User: The target is a NifU C-terminal domain-containing protein from Candidatus Babeliales, and the binder is an antibody Fv.

Target sequence: MGLVDNNQLLVQVRQELEQMQPYVQSHGGEIELVCVKDYNVVIRLKGACDTCPLSFYTVTFGLEQRLQKTINPAIRIIVED

Starting Fv: VH: QVQLQESGPGLVKPSETLSVTCTVSGGSISSRDYFWGWIRQPPGKGLEWIGSILVGEKPKYNPSLKSRVTISVDTSKNQFSLKLSSVTAADTAVYYCARMGVKDEEDGIPILIPVFSHWGQGTLVTVSS VL: DIQMTQSPSTLSASVGDSVTITCRASQSISNNLAWYQQKPGKAPKLLIYKASTLYSGVPSRFSGSGSGTEFTLTISSLQPDDFATYYCQQYYSWPATFGQGTKLEIK

The two are predicted to dock like this:
């Protein structure tokens, strides 16, 4: 299928985010999904993710890698302030 | 194998802007697999992290320098650059560009360890009248 | 900022010796510590990350240990190539900070 279905993409992204939340929360952080527009997944980082390099890079790199492999390789993570 | 090379003027006058460019070869700066950073070392002294950037994202800067520093990318030339404004003699240092990131895994989750695995050879920038 | 303090500042040793370099953090950094080797006129070279994991291509005579606030780099059976300055670096909190360095000199 060549068209982007934003509702289907949002559901898939939310599912993958929830699988990552326990890891992030065990390190004192939290990921908030802001929106999905085209293949841009906009998130906000809270707690330790906002202040800790390892948490920040793990969420941005690790989540992007996971979403690209499981959903669509065009996905990009955008971190909102 | 990725290689990094710094270039720029080796002498900058006080109050002016220091500028260094890093040219990356053997890999693409547009890849979002790694971050790209700047570190400096005053002669005979230790290392200071300046900042790092991922293509498409805002840079992260050392708070001690944030008001004076800009890191930018030029994907068409496979380069990233450092500008440091209002320099003084205290900014005299060897400036290194580096690739940041070692890929690893924790509990089945991909992680990126934010350490500097590949470095340019460094360029000395002297701030002097 | 998290201050990283290395000791000793200078260490003299002979080829074949084993040496230990210490790095102390001003607050707990878990295992978020890296070690670098730097020779005069050269860029630093990554040796260890996550306190104890050897980076690819680093000889096994290098080892790291520690967690929290106290970390060590041990070099067993020193080779001539090992005489250099060593830096620790924390990546637990921005800004990334380095120790002041430990110079390992030939006796």
């Amino acid at each position: 299928m060549g068209l982007v279905d934003n509702n289907q993409l949002l559901v898939q992204v939310r599912q993958e985010l929830e699988q990552m939340q326990p890891y992030v929360q065990s390190h004192g952080g939290e990921i908030e999904l802001v929106c999905v527009k085209d293949y841009n997944v906009v998130i906000r980082l809270k707690g330790a993710c906002d202040t800790c390099p390892l948490s920040f890079y793990t969420v941005t790199f690790g989540l992007e890698q996971r979403l690209q492999k499981t959903i669509n390789p065009a996905i990009r993570i955008i971190v909102e302030d | 194998q990725v290689q990094l090379q710094e270039s720029g003027p080796g002498l900058v006058k006080p109050s002016e802007t220091l500028s260094v460019t890093c040219t990356v070869s053997g890999g693409s700066i547009s890849s979002r697999d790694y971050f790209w950073g700047w570190i400096r070392q005053p002669p005979g002294k230790g290392l200071e992290w300046i900042g790092s950037i991922l293509v498409g994202e805002k840079p992260k800067y050392n708070p001690s320098l944030k008001s004076r520093v800009t890191i930018s990318v030029d994907t068409s030339k496979n380069q990233f650059s450092l500008k440091l404004s209002s320099v003084t003699a205290a900014d005299t240092a060897v400036y290194y560009c580096a690739r940041m990131g070692v890929k690893d895994e924790e509990d089945g989750i991909p992680i990126l360890i934010p350490v500097f695995s590949h470095w340019g050879q460094g360029t000395l920038v002297t701030v002097s009248s | 900022d998290i201050q990283m303090t290395q000791s000793p500042s200078t260490l003299s040793a002979s080829v074949g010796d084993s040496v230990t370099i210490t790095c102390r953090a001003s607050q707990s950094i878990s295992n978020n510590l890296a070690w670098y080797q730097q020779k005069p006129g050269k860029a630093p070279k990554l040796l260890i990350y996550k306190a104890s994991t050897l980076y690819s291509g680093v000889p096994s005579r290098f080892s790291g240990s520690g967690s929290g606030t106290e970390f060590t780099l041990t070099i067993s059976s020193l080779q001539p190539d090992d005489f250099a300055t060593y830096y620790c670096q924390q990546y637990y909190s921005w800004p990334a900070t380095f120790g002041q360095g430990t110079k390992l000199e030939i006796k």

Where do they meet?

Reply: Mainly on a helical target surface that includes Pro53, Leu54, Phe56, Tyr57 and Phe61, next to a strand running from Arg76 to Val79. The VH loops and VL Trp94 make the main contacts. Numbering is sequential along each chain, not an antibody scheme. All structures and binding effects here are computed, not observed.

User: Any binding benefit from VH I113F?

Reply: No predicted benefit, no harm. Ile113 in CDR-H3 only grazes target Leu54. The larger Phe packs against it, and VH Ile111 picks up target Tyr23, but the added contact doesn't pay off. The starting design remains the parent sequence.

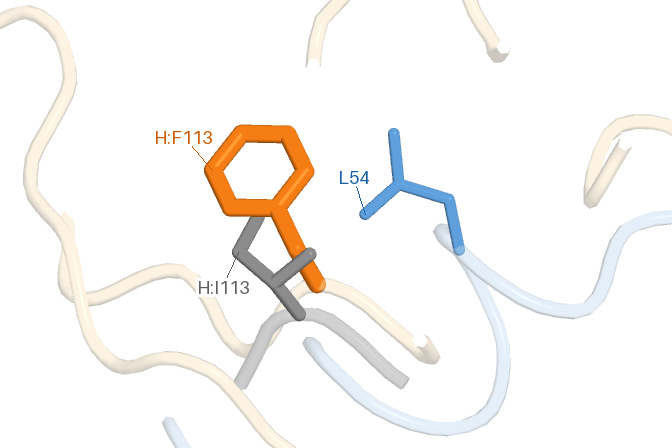
VH I113F beside target Leu54, with the old side chain gray, the new one orange and target residues blue. Dashes in these pictures mark polar contacts in a single prediction; a bond that most other predictions lack is treated as absent in the text.

User: How do VL N32S and Y91D together affect the bound state?

Reply: Its predicted stability is about the same, so neither swap is kept. In CDR-L1, Ser32 loses Asn's faint contact with target Leu54. In CDR-L3, Asp91 brushes target Pro53 and Leu54 much as Tyr does. VH Phe35 gains packing on target Phe56, to no evident advantage.

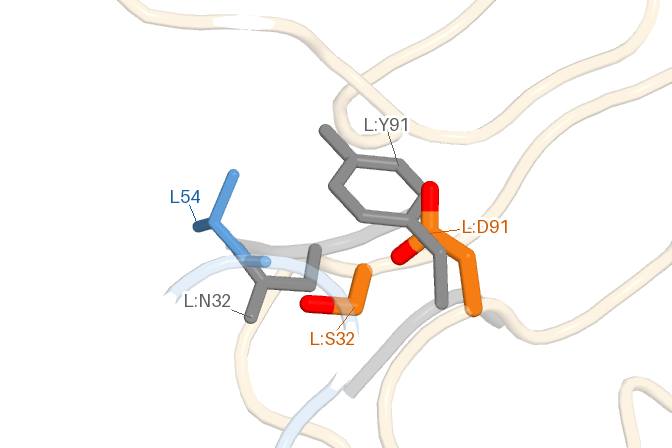
VL N32S and Y91D near target Leu54.

User: What does VH P114E do to affinity?

Reply: Lowers it, by prediction, and the swap is dropped. Pro114 in CDR-H3 packs against target Pro53, Leu54 and Tyr57. With Glu, the complex can't be modelled confidently. Losing a rigid ring from this largely nonpolar patch is a plausible cause.

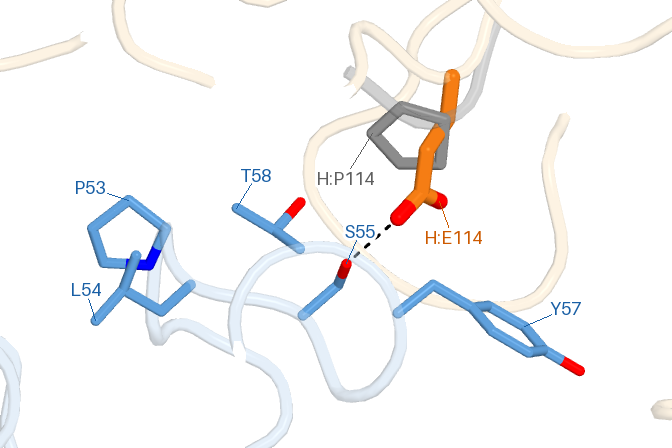
VH P114E among target Pro53, Leu54, Ser55, Tyr57 and Thr58.

User: Quick sanity check on VL Y92N: gain, loss, or wash?

Reply: A predicted gain, and this design becomes the parent sequence. Tyr92 in CDR-L3 skims target Cys52 and Pro53. The smaller, polar Asn skims those and Thr51 too. Such light contacts don't explain the improvement.

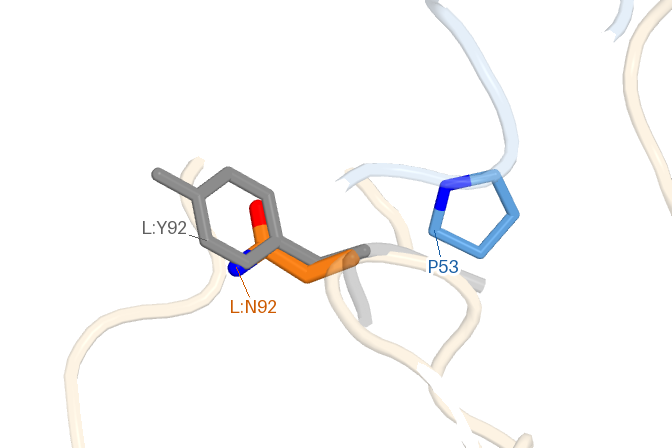
VL Y92N near target Pro53.

User: What happens to binding if we go with VH M100W and I111Y?

Reply: Predicted binding gets much weaker, so both are discarded. In the parent sequence, these CDR-H3 residues rest on the target, Met100 on Tyr57 and Ile111 on Thr58. With the aromatics, no reliable arrangement emerges. Crowding is possible, but neither swap can be blamed individually.

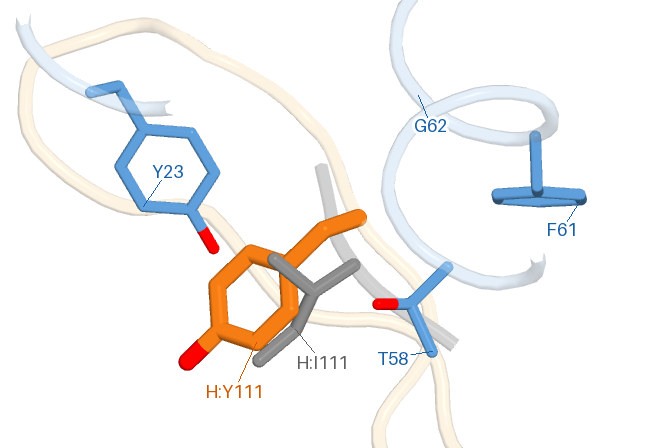
VH I111Y with target Tyr23, Thr58, Phe61 and Gly62.

User: Any benefit from VH P114Q?

Reply: None. It's a large predicted liability, so Pro stays. Its packing on target Pro53, Leu54 and Tyr57 gives way to an uncertain complex. Gln is neutral, so Glu's charge is unlikely to be the whole problem here.

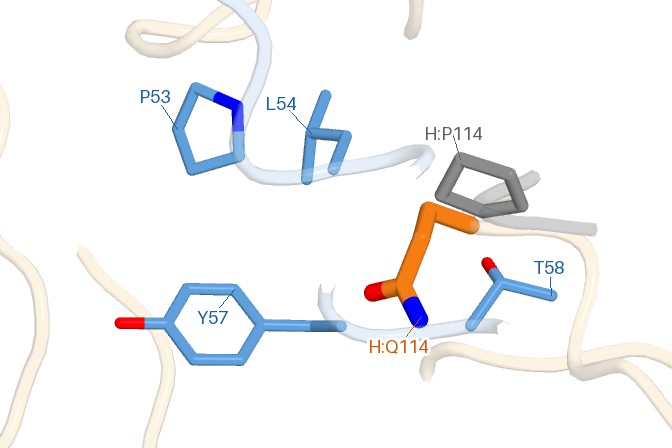
VH P114Q among target Pro53, Leu54, Tyr57 and Thr58.

User: How would you characterise the impact of VL S93D on the bound state?

Reply: It's essentially unaltered in the model, and the parent sequence stands. Ser and Asp at this CDR-L3 position both sit at the fringe of target Thr51 and Pro53, where the new charge finds no evident partner.

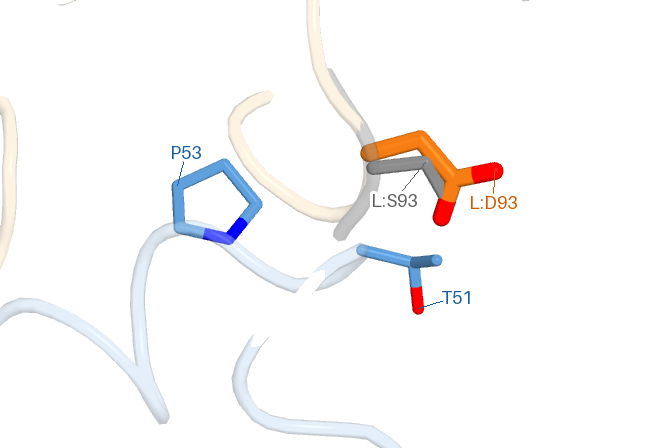
VL S93D beside target Thr51 and Pro53.

User: What does VH P114V do to affinity?

Reply: It sharply lowers predicted affinity and isn't kept. Val is nonpolar and close to Pro in size, yet the fit against target Pro53, Leu54 and Tyr57 is no longer predicted with confidence. Hydrophobicity alone seems insufficient.

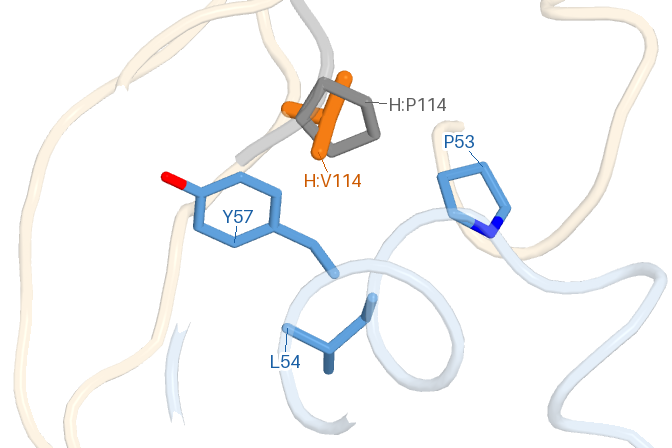
VH P114V facing target Pro53, Leu54 and Tyr57.

User: VH R32L: gain, loss, or wash?

Reply: A predicted loss, so Arg stays. In CDR-H1, Arg32 forms a salt bridge with target Glu64 and a hydrogen bond to the target Ile77 backbone, while lying against target Arg76. Leu packs on Glu64 and Arg76 but can make neither bond. Those bonds apparently outweigh any repulsion between the arginines.

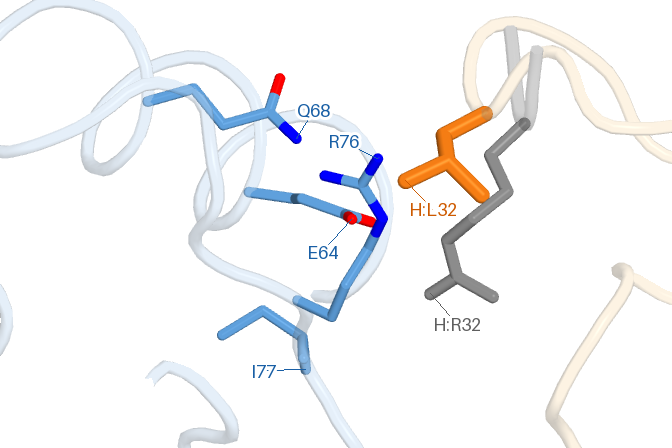
VH R32L with target Glu64, Gln68, Arg76 and Ile77.

User: What happens if we go with VH D33V?

Reply: Binding is expected to weaken, and the swap is left out. Asp33 in CDR-H1 makes only glancing contact with target Phe61 and Gln65, yet with Val the binder's placement becomes uncertain. The contacts don't account for that, though Asp may help shape the loop.

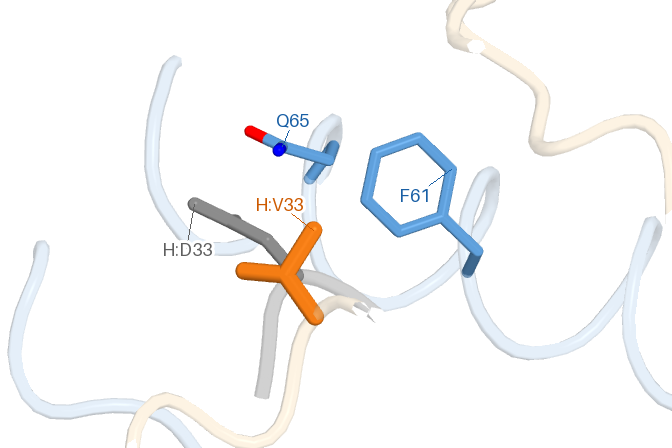
VH D33V near target Phe61 and Gln65.

User: Any binding benefit from VH P114A?

Reply: None. The predicted penalty is large, and the parent sequence stands. Even small Ala gives no dependable model in place of Pro's packing on target Pro53, Leu54 and Tyr57. Taken with Glu, Gln and Val, this suggests that the ring's shape, its restraint on the CDR-H3 backbone, or both are needed.

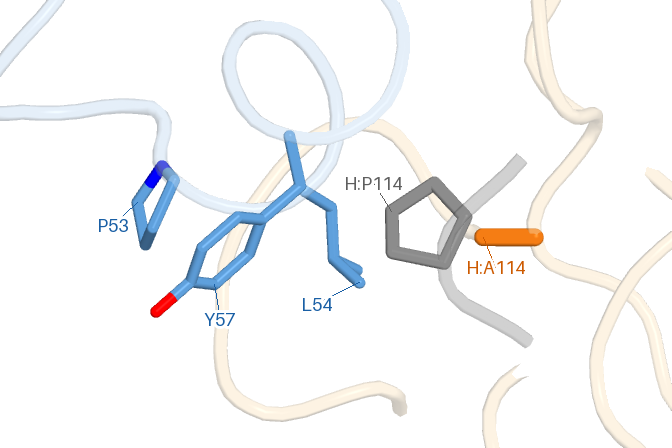
VH P114A facing target Pro53, Leu54 and Tyr57.

User: What is the impact of VH S52W on the bound state?

Reply: It's predicted to be destabilised, so Ser is retained. In the parent sequence, Ser52 in CDR-H2 lightly touches target Tyr57, whereas Trp finds no lasting contact. Packing is also lost between VH Lys60 and target Phe56, VH Pro114 and target Pro53, and VL Trp94 and target Thr51. The bulky ring probably nudges the interface out of position.

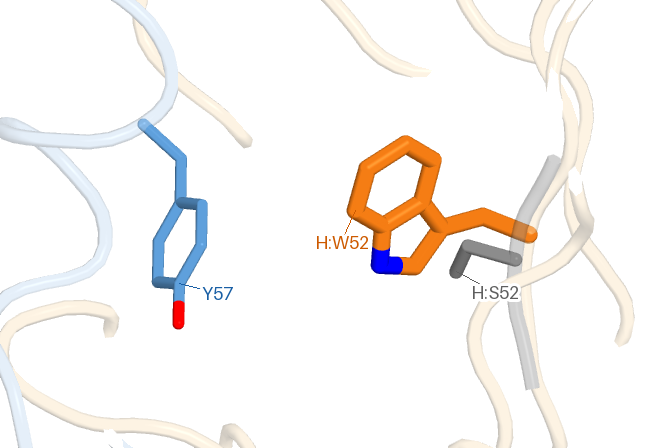
VH S52W beside target Tyr57.

User: What does VL S93M do to affinity?

Reply: Nothing meaningful; predicted affinity holds steady and the swap isn't adopted. Despite its reach, Met only brushes target Thr51 and Pro53, like Ser and Asp. This position seems too peripheral to matter much.

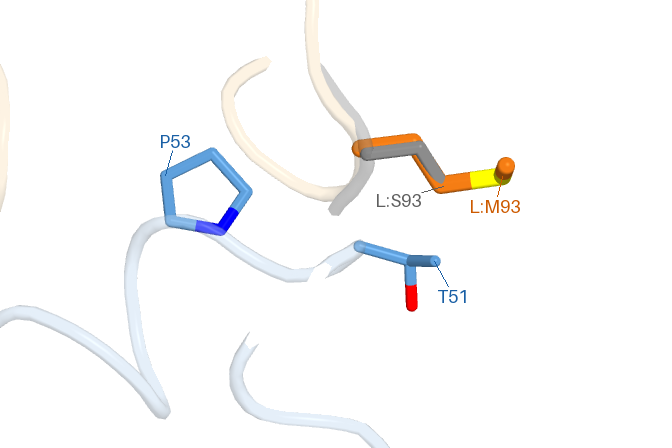
VL S93M beside target Thr51 and Pro53.

User: Quick check on VH M100L: gain, loss, or wash?

Reply: A predicted wash, leaving the parent sequence as it is. Leu packs on target Tyr57 as Met does, so one medium-sized nonpolar side chain appears to stand in for another. VH Phe35 also meets target Phe56 in this design.

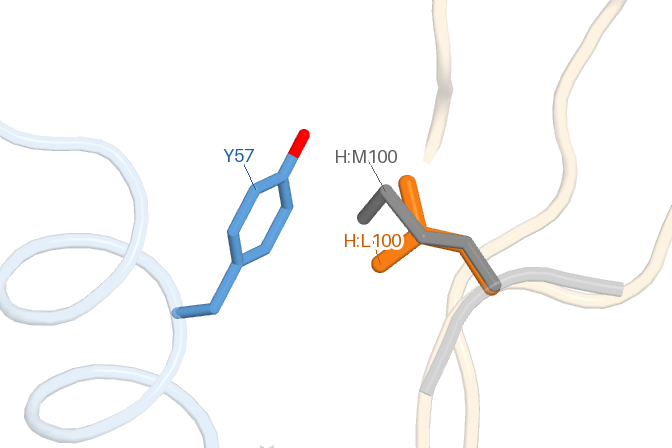
VH M100L against target Tyr57.

User: What happens to binding with VH M100D and VL A96L?

Reply: It's predicted to improve, and both swaps enter the parent sequence. VH Asp100 keeps Met's packing on target Tyr57 and adds a hydrogen bond to it, a natural pairing for a carboxylate and a tyrosine. In CDR-L3, Leu96 reaches target Pro53, where Ala makes no stable contact. Either swap or both could be responsible. VH Phe35 gains target Phe56, but it also does so in designs that bring no benefit.

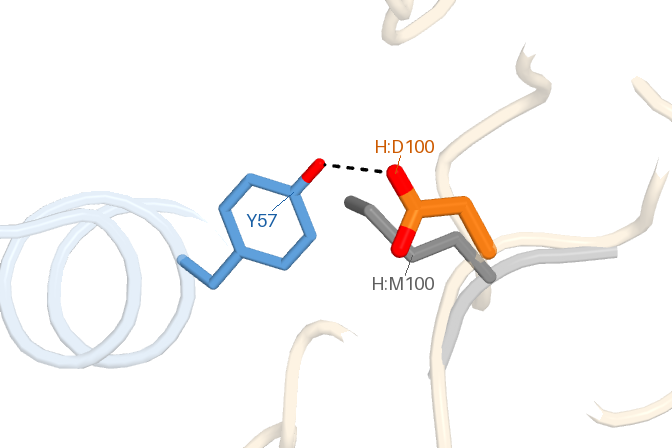
VH M100D against target Tyr57.

User: Any benefit from VH K103T with VL L96I?

Reply: No benefit or harm is predicted, and neither carries forward. In CDR-H3, Thr103 packs on target Phe61 as Lys does, so the charge seems dispensable. VL Ile96 has less contact with target Pro53 than Leu, while VL Tyr91 settles onto target Leu54. These shifts may offset each other.

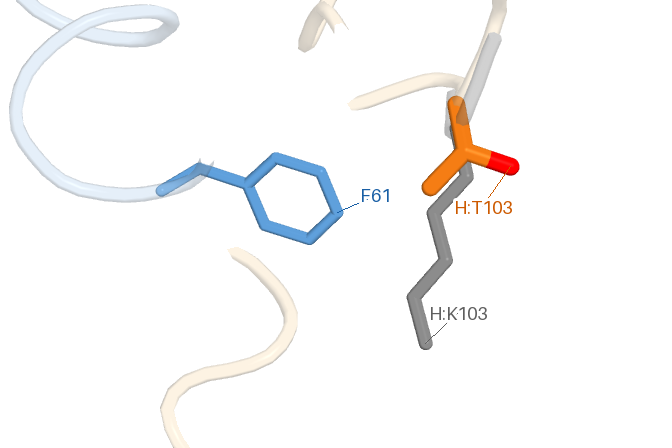
VH K103T against target Phe61.

User: How does VH E57L affect the bound state?

Reply: It's stabilised in the prediction, and the swap is kept. Glu57 in CDR-H2 lies against target Ile78 and Val79 and hydrogen-bonds to the Val79 backbone. Leu gives up that bond, keeps the packing and extends it to target Thr60. A nonpolar side chain probably suits these greasy neighbours better than a charge. VL Tyr91 also gains packing on target Leu54.

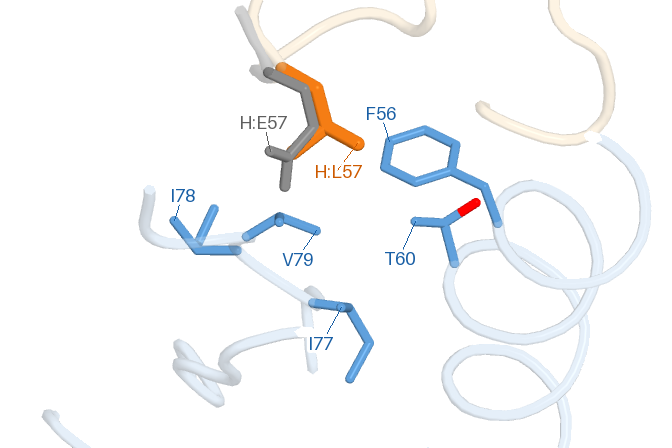
VH E57L with target Phe56, Thr60, Ile77, Ile78 and Val79.

User: Which design is best overall?

Reply: The one combining VH E57L and M100D with VL Y92N and A96L. Its interface is modelled confidently, and its predicted binding is far better than the starting design's.

Final Fv: VH: QVQLQESGPGLVKPSETLSVTCTVSGGSISSRDYFWGWIRQPPGKGLEWIGSILVGLKPKYNPSLKSRVTISVDTSKNQFSLKLSSVTAADTAVYYCARDGVKDEEDGIPILIPVFSHWGQGTLVTVSS VL: DIQMTQSPSTLSASVGDSVTITCRASQSISNNLAWYQQKPGKAPKLLIYKASTLYSGVPSRFSGSGSGTEFTLTISSLQPDDFATYYCQQYNSWPLTFGQGTKLEIK

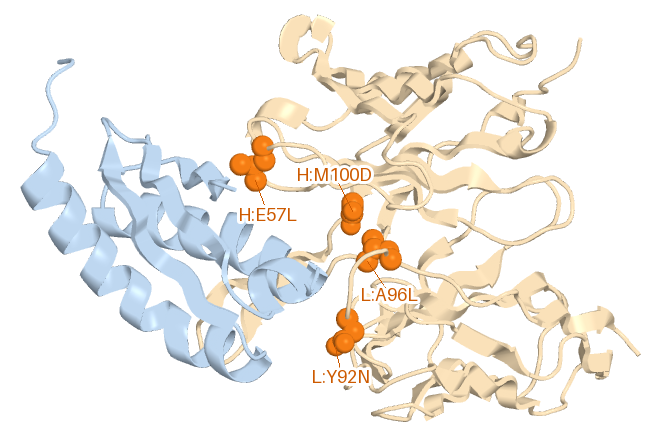
The whole final complex, with the target pale blue, the binder pale orange and side chains that differ from the start as orange spheres.

User: So what does this target want from a binder?

Reply: The predictions favor close packing around target Pro53, Leu54, Phe56 and Tyr57. VH Pro114 is central, and no replacement tried matches it. VH Phe35 and VL Trp94 supply aromatic contact, with Trp94 also hydrogen-bonding to the target backbone at Asp50 and Thr51. VH Asp100, bonded to target Tyr57, and VL Leu96, against target Pro53, are favored as a pair. VH Pro110, Ile111 and Leu112 cover target Thr58 and Phe61.

Toward the strand, the predictions favor nonpolar VH Leu57 against target Ile78 and Val79, and positive VH Arg32 for target Glu64 and the Ile77 backbone. VH Lys58 also forms a salt bridge with target Asp81. At the edge, Asn is preferred to Tyr at VL 92, while VL 93 tolerates varied chemistry.

They argue against replacing VH Pro114, putting Leu at VH 32 or Val at VH 33, and introducing large aromatics at VH 52 or at VH 100 and 111 together.